# Editing a minibinder against a Streptomyces DUF3320 domain-containing protein

The target is a DUF3320 domain-containing protein from Streptomyces, possibly a single domain of it.

Target sequence: MRDTSSTQRGTWDVELQDREALDVVADVALCVVEVEGPVEKEVISTGVRLAWGLGRAGQVVRDRIGRALRRLLKQGKIVHVGTAYDRPGHETEFSRTPTERCARRVAEVPVAERQLVLRNVVDEGPGVHRDDLLREAARFFGWARLGPDIREALTGGIDALIAAGALIESDGGLMPVEGL

Starting binder sequence: SRFVGDYEILEIEKINENSLYVQLLSPSGERVEVDVFRDVNGELNVDSDDPELLKDPEVVRELKEIFREQ

Every structure and binding effect described here was predicted by computation, not measured.

## Candidate 1

With glutamate in place of both Ser19 and Asp47 in the binder, predicted affinity decreased sharply. Ser19 had only grazed the target's Leu73 and His80, and Asp47 its Lys41. The variant had no reliable docked arrangement, and such faint original contacts do not explain why.

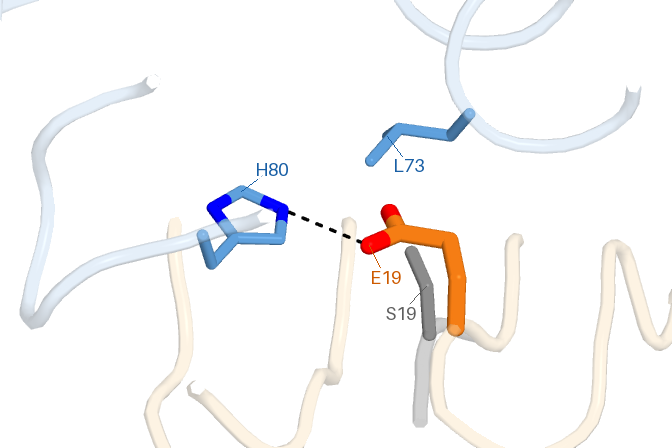
Glutamate in place of Ser19 near Leu73 and His80, with the old side chain gray, the new one orange and target residues blue. Each close-up shows one of several predicted models, with close polar atoms joined by dashes; the description keeps to bonds found in a majority of the models.

## Candidate 2

Aspartate in place of Glu33 and glycine in place of Asp35 sent computed binding down. Both original binder residues had formed salt bridges with the target's Arg70. Shortening one acid and removing the other may have weakened that pairing, though the complex was too uncertain to tell.

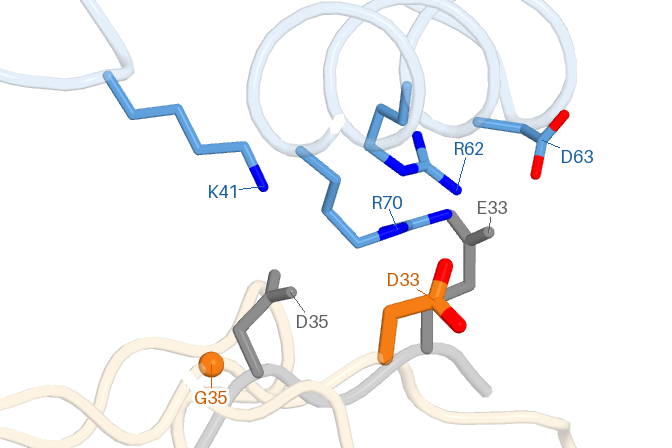
The edits at binder positions 33 and 35, with target Lys41, Arg62, Asp63 and Arg70.

## Candidate 3

Phenylalanine in place of Val40, together with tyrosine in place of Asp47, brought a large decrease in predicted affinity. Val40, in a binder loop, had rested against the target's Val81. No dependable complex emerged, and either aromatic ring might have been hard to accommodate.

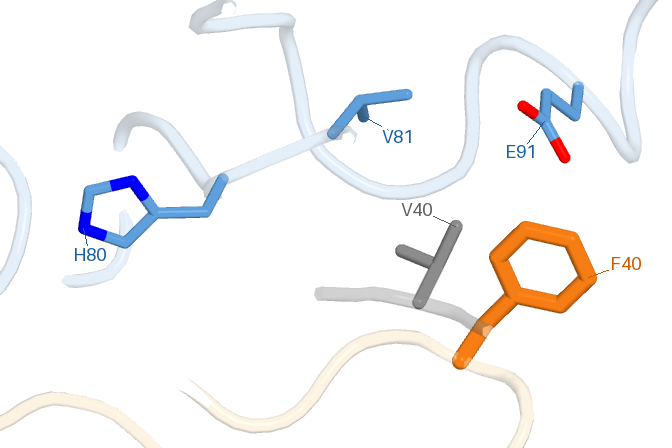
Phenylalanine in place of Val40, with target His80, Val81 and Glu91.

## Candidate 4

Given tryptophan in place of Glu33 and leucine in place of Phe37, the binder's computed binding went down. The edits removed an acid paired with target Arg70 and a ring lying against target His80. The variant's placement was uncertain, leaving either edit a possible cause.

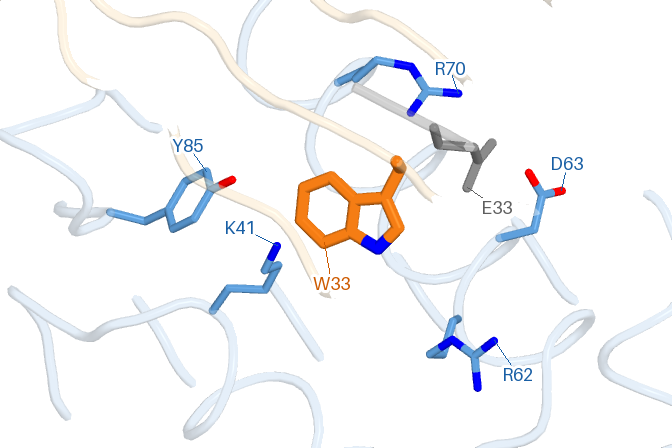
Tryptophan in place of Glu33, with target Lys41, Arg62, Asp63, Arg70 and Tyr85.

## Candidate 5

With phenylalanine in place of Tyr21 and histidine in place of Asn45, predicted affinity increased. Phe21 kept the packing against target Arg70, while His45 settled onto the target's Gly82 and Thr83, which asparagine had scarcely reached.

Nearby, binder Asp39 gained contact with target His80 and Val81, and binder Val40 formed a backbone-to-backbone hydrogen bond with His80. A closer fit along this target strand plausibly helped, although neither edit was isolated. Both entered the parent sequence, the best design so far.

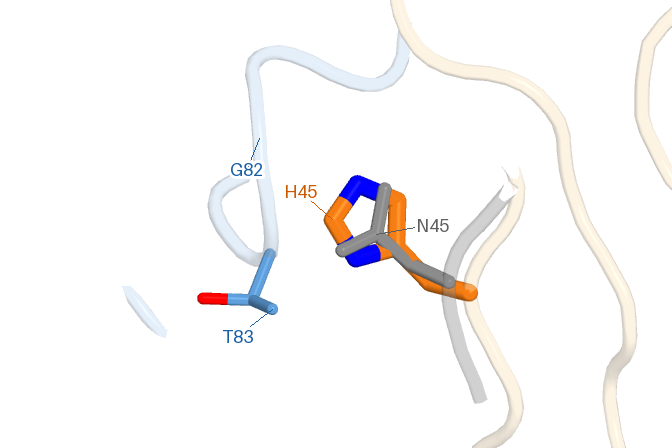
Histidine in place of Asn45, with target Gly82 and Thr83.

## Candidate 6

Glutamine in place of Ile15 and serine in place of Phe37 drove computed binding far down. Ile15 had nestled against the target's Arg70, Leu73 and Lys74, and Phe37 against His80 and Thr83. Making both positions polar probably sacrificed nonpolar packing, but no trustworthy arrangement was found.

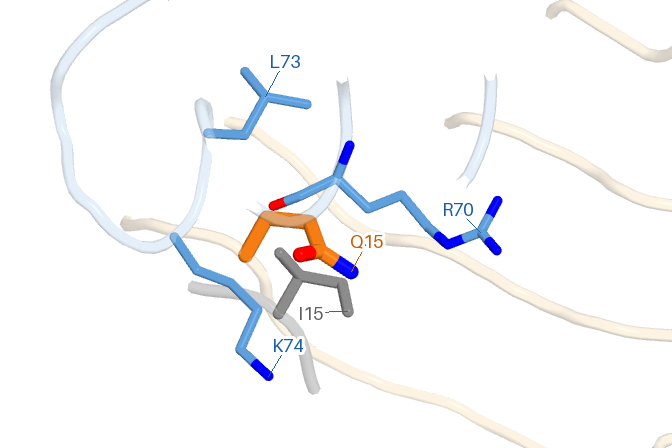
Glutamine in place of Ile15, with target Arg70, Leu73 and Lys74.

## Candidate 7

When the binder carried histidine in place of Ser19 and alanine in place of Arg38, predicted affinity decreased. Yet His19 packed against target Leu73 and hydrogen-bonded to target His80, both of which serine had merely brushed. Position 38 hardly met His80 before or after, so the contacts leave this decrease unexplained.

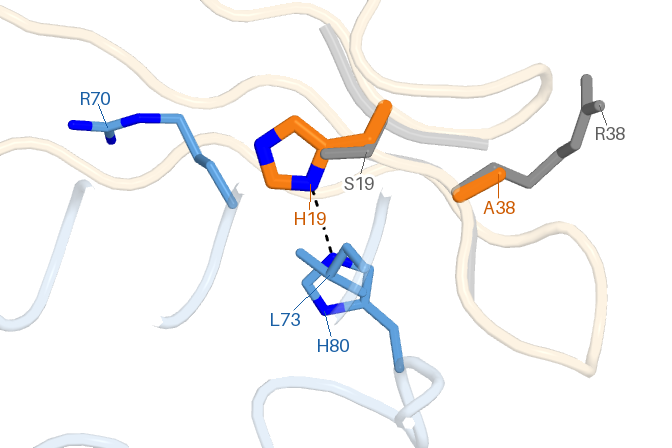
The edits at binder positions 19 and 38, with target Arg70, Leu73 and His80.

## Candidate 8

Alanine in place of Asp35 and asparagine in place of Asp49 made computed binding go down steeply. These binder aspartates had formed salt bridges with the target's Arg70 and Arg62, respectively. Neutral side chains cannot do that, which may be why the variant could not be placed with confidence.

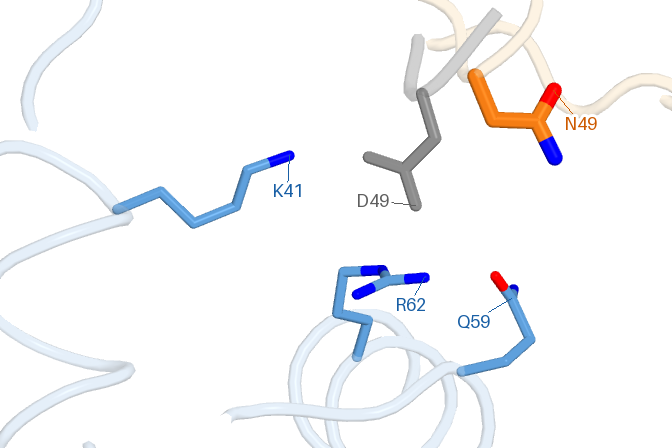
Asparagine in place of Asp49, with target Lys41, Gln59 and Arg62.

## Candidate 9

With valine in place of Ile15 and proline in place of Asn16, predicted affinity decreased greatly. Valine offers less nonpolar surface than isoleucine. Proline cannot donate a hydrogen bond like the one Asn16 had made to the backbone of target Leu73, and it may also have distorted the binder strand. The docking remained unresolved.

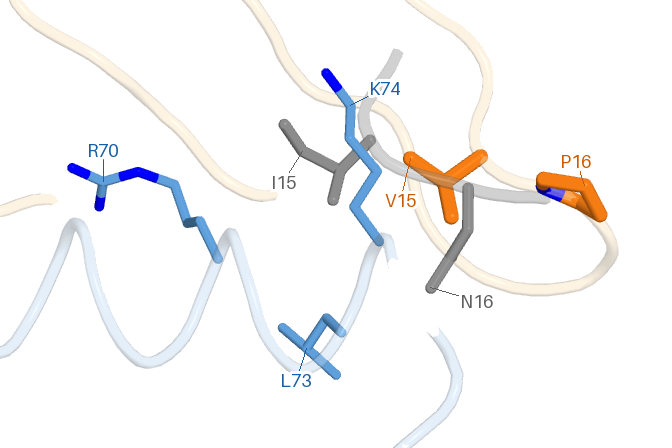
The edits at binder positions 15 and 16, with target Arg70, Leu73 and Lys74.

## Candidate 10

Tyrosine in place of Phe21 and alanine in place of Val40 took computed binding far down. The restored tyrosine still lay against target Arg70, but Ala40 lost both the packing with Val81 and the backbone bond with His80. Binder Asp39 and His45 also lost contacts along that stretch. This suggests that the loop had loosened, although the tyrosine may have contributed to the drop.

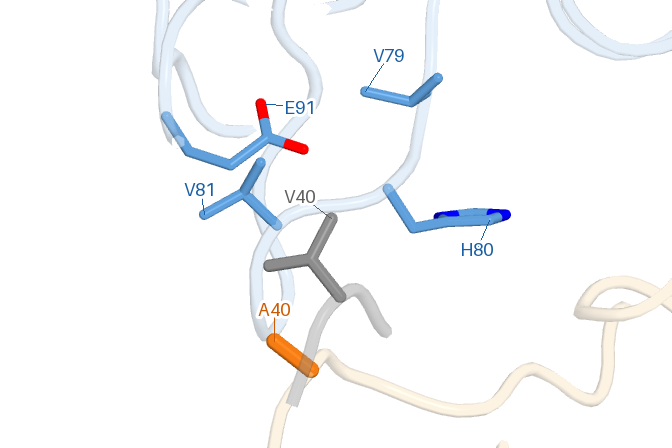
Alanine in place of Val40, with target Val79, His80, Val81 and Glu91.

## Candidate 11

Valine in place of Ile15, this time with serine in place of Asp35, decreased predicted affinity substantially. Val15 retained all three target partners, whereas Ser35 lost the salt bridge to Arg70. The bridges from binder Glu33 to Arg70 and from binder Asp47 to target Lys41 also vanished. Lost charge pairing is a likely explanation, though a cost from valine cannot be excluded.

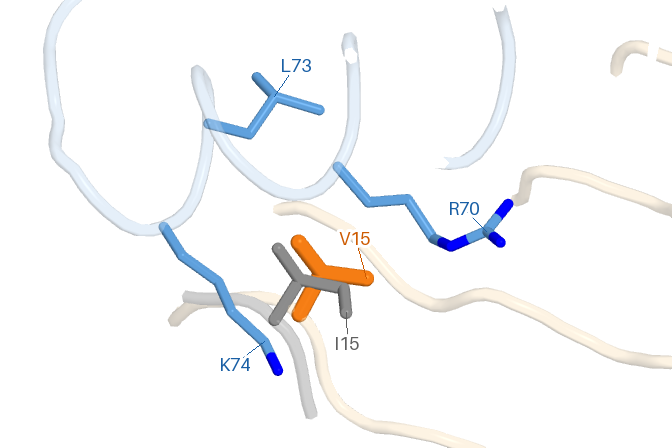
Valine in place of Ile15, with target Arg70, Leu73 and Lys74.

## Candidate 12

With threonine in place of Asp35 and methionine in place of Asp39, computed binding went down a long way, and no credible complex was obtained. Arg70 on the target again lost an acidic partner. Asp39 had fitted against the target's His80, Val81 and Gly82, where a longer side chain might not suit.

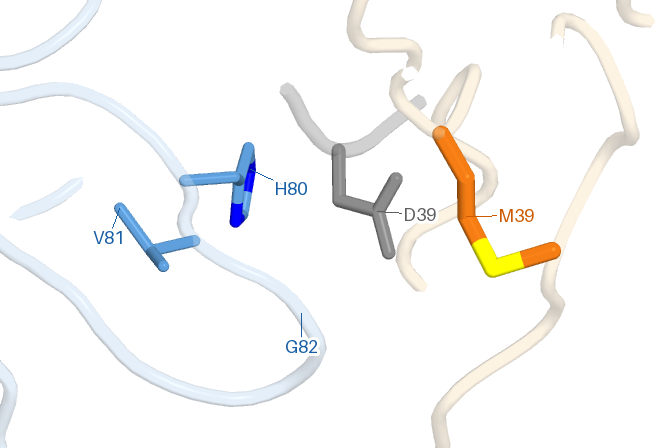
Methionine in place of Asp39, with target His80, Val81 and Gly82.

## Candidate 13

Serine in place of Glu33 and tyrosine in place of Phe37 increased predicted affinity. Glu33 had paired with target Arg70 but also sat near the like-charged target Asp63. Serine gave up the bridge and removed that repulsion. Tyr37 stayed against target His80, while both it and His45 lost their packing with Thr83.

Relieving repulsion may have helped, but the edits to position 33 in candidates 2 and 4 accompanied decreases, and the tyrosine could equally deserve credit. Both edits joined the parent sequence.

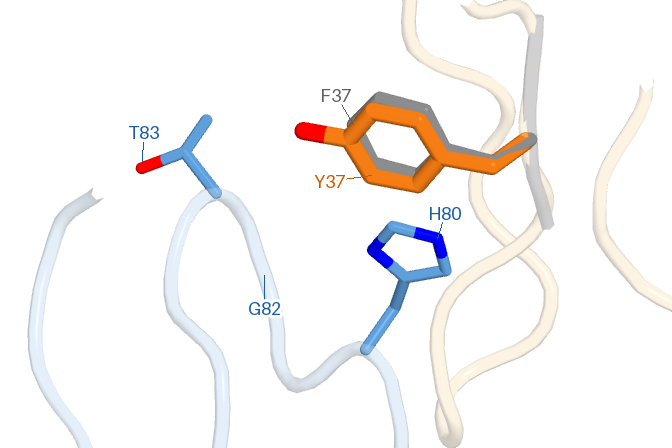
Tyrosine in place of Phe37, with target His80, Gly82 and Thr83.

## Candidate 14

Valine in place of Phe21 and tyrosine in place of Val40 sent computed binding sharply down. Val21 still touched target Arg70, presumably over a smaller area. Tyr40 kept contact with target Val81 but lost Glu91 and the backbone bond with His80, perhaps because its bulk displaced the loop. New contacts from binder Asp49 to target Lys41 and Arg62 did not compensate.

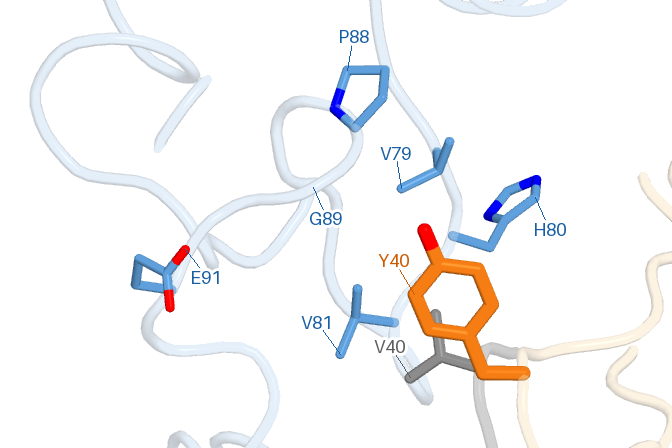
Tyrosine in place of Val40, with nearby target residues including His80, Val81 and Glu91.

## Candidate 15

With tyrosine in place of Ile15 and lysine in place of Asp47, predicted affinity decreased markedly. Asp47 had formed a salt bridge with the target's Lys41, which lysine would be expected to repel. Tyrosine may also have crowded the patch around target Leu73. Without a reliable complex, both explanations remained tentative.

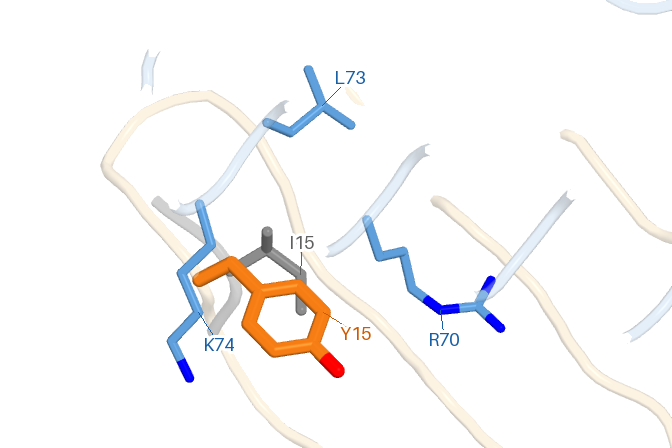
Tyrosine in place of Ile15, laid onto the parent's pose, with target Arg70, Leu73 and Lys74.

## Candidate 16

Serine in place of Asn41 and glutamate in place of Leu44 made computed binding go up. Neither binder position held a steady contact with the target before or after, so direct interactions do not account for the gain. An effect on the loop carrying Val40 is conceivable. The parent sequence took both edits.

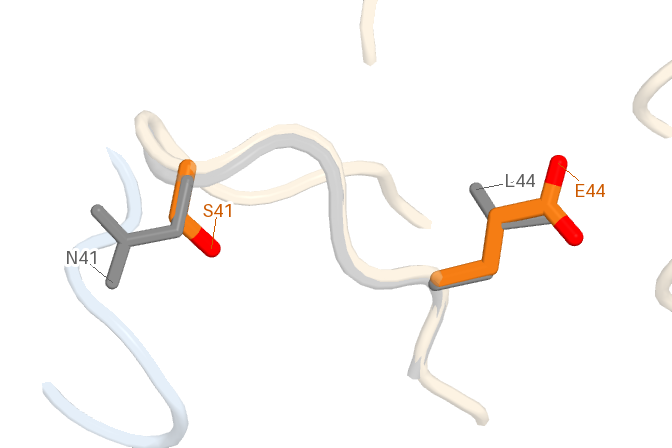
The edits at binder positions 41 and 44, with no target residue close enough to draw.

## Candidate 17

Threonine in place of Val40 and alanine in place of Glu52 left predicted affinity essentially unchanged. In the parent, Val40 now packed against target Val79 and Val81. Threonine, branched like valine and similar in size, lost Val81 but kept Val79 and the backbone bond with His80. Position 52, in a binder helix, made no lasting target contact either way. Neither edit was kept.

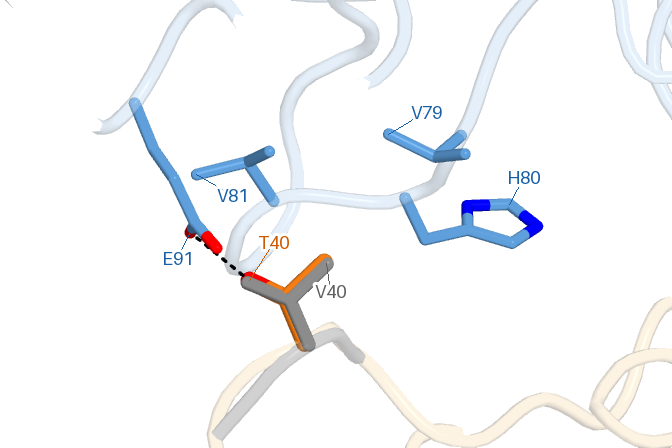
Threonine in place of Val40, with target Val79, His80, Val81 and Glu91.

## Candidate 18

With leucine in place of Phe21 and isoleucine in place of Val40, computed binding went far down. Leu21 still met target Arg70, and Ile40 kept Val81 and the His80 backbone bond while losing Val79. Such a modest contact change hardly explains the drop. A flat ring may cover arginine better, or isoleucine may be slightly too large.

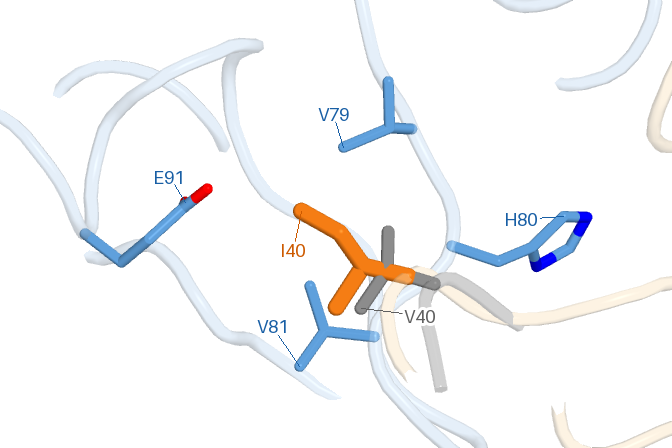
Isoleucine in place of Val40, with target Val79, His80, Val81 and Glu91.

## The final design and what this target wants

Candidate 16 was the best overall, with a confidently modelled interface and far higher predicted affinity than the start. It carried six edits: Phe21, Ser33, Tyr37, Ser41, Glu44 and His45.

Final binder sequence: SRFVGDYEILEIEKINENSLFVQLLSPSGERVSVDVYRDVSGEEHVDSDDPELLKDPEVVRELKEIFREQ

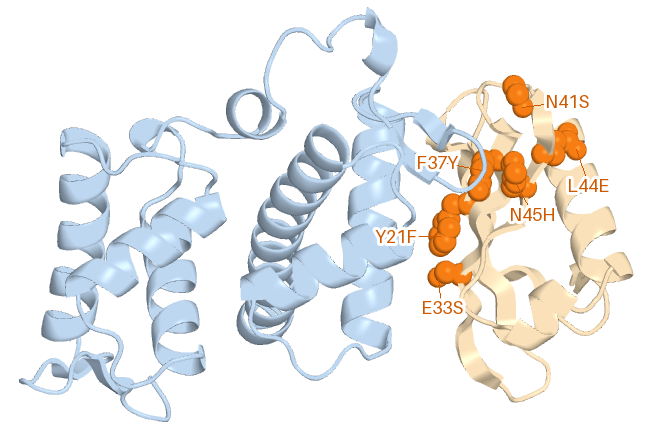
The whole final complex, with the target pale blue, the binder pale orange and side chains that differ from the start as orange spheres.

Edits always came in pairs, so preferences at single positions are inferences. Along the target's helices, the predictions favor nonpolar packing accompanied by acids. Binder Ile15 lay against Arg70, Leu73 and Lys74, Phe21 covered Arg70, and Asn16 bonded to the Leu73 backbone. Binder Glu13, Asp35, Asp47 and Asp49 paired with target Lys74, Arg70, Lys41 and Arg62, respectively. The acid at binder position 33, near target Asp63, was dispensable.

Along the target's Val79 to Gly82, the predictions favor a close fit. Binder position 40 suited a small branched side chain, valine or threonine, with its backbone bonded to His80. Position 37 suited an aromatic ring against His80, and in the final model Tyr37 also hydrogen-bonded to the Gly82 backbone. Binder Asp39 and His45 completed this patch.

The predictions argue against neutralizing Asp35 or Asp49, replacing Ile15 or Asp47, removing the rings at positions 21 and 37, or making position 40 smaller or larger than valine.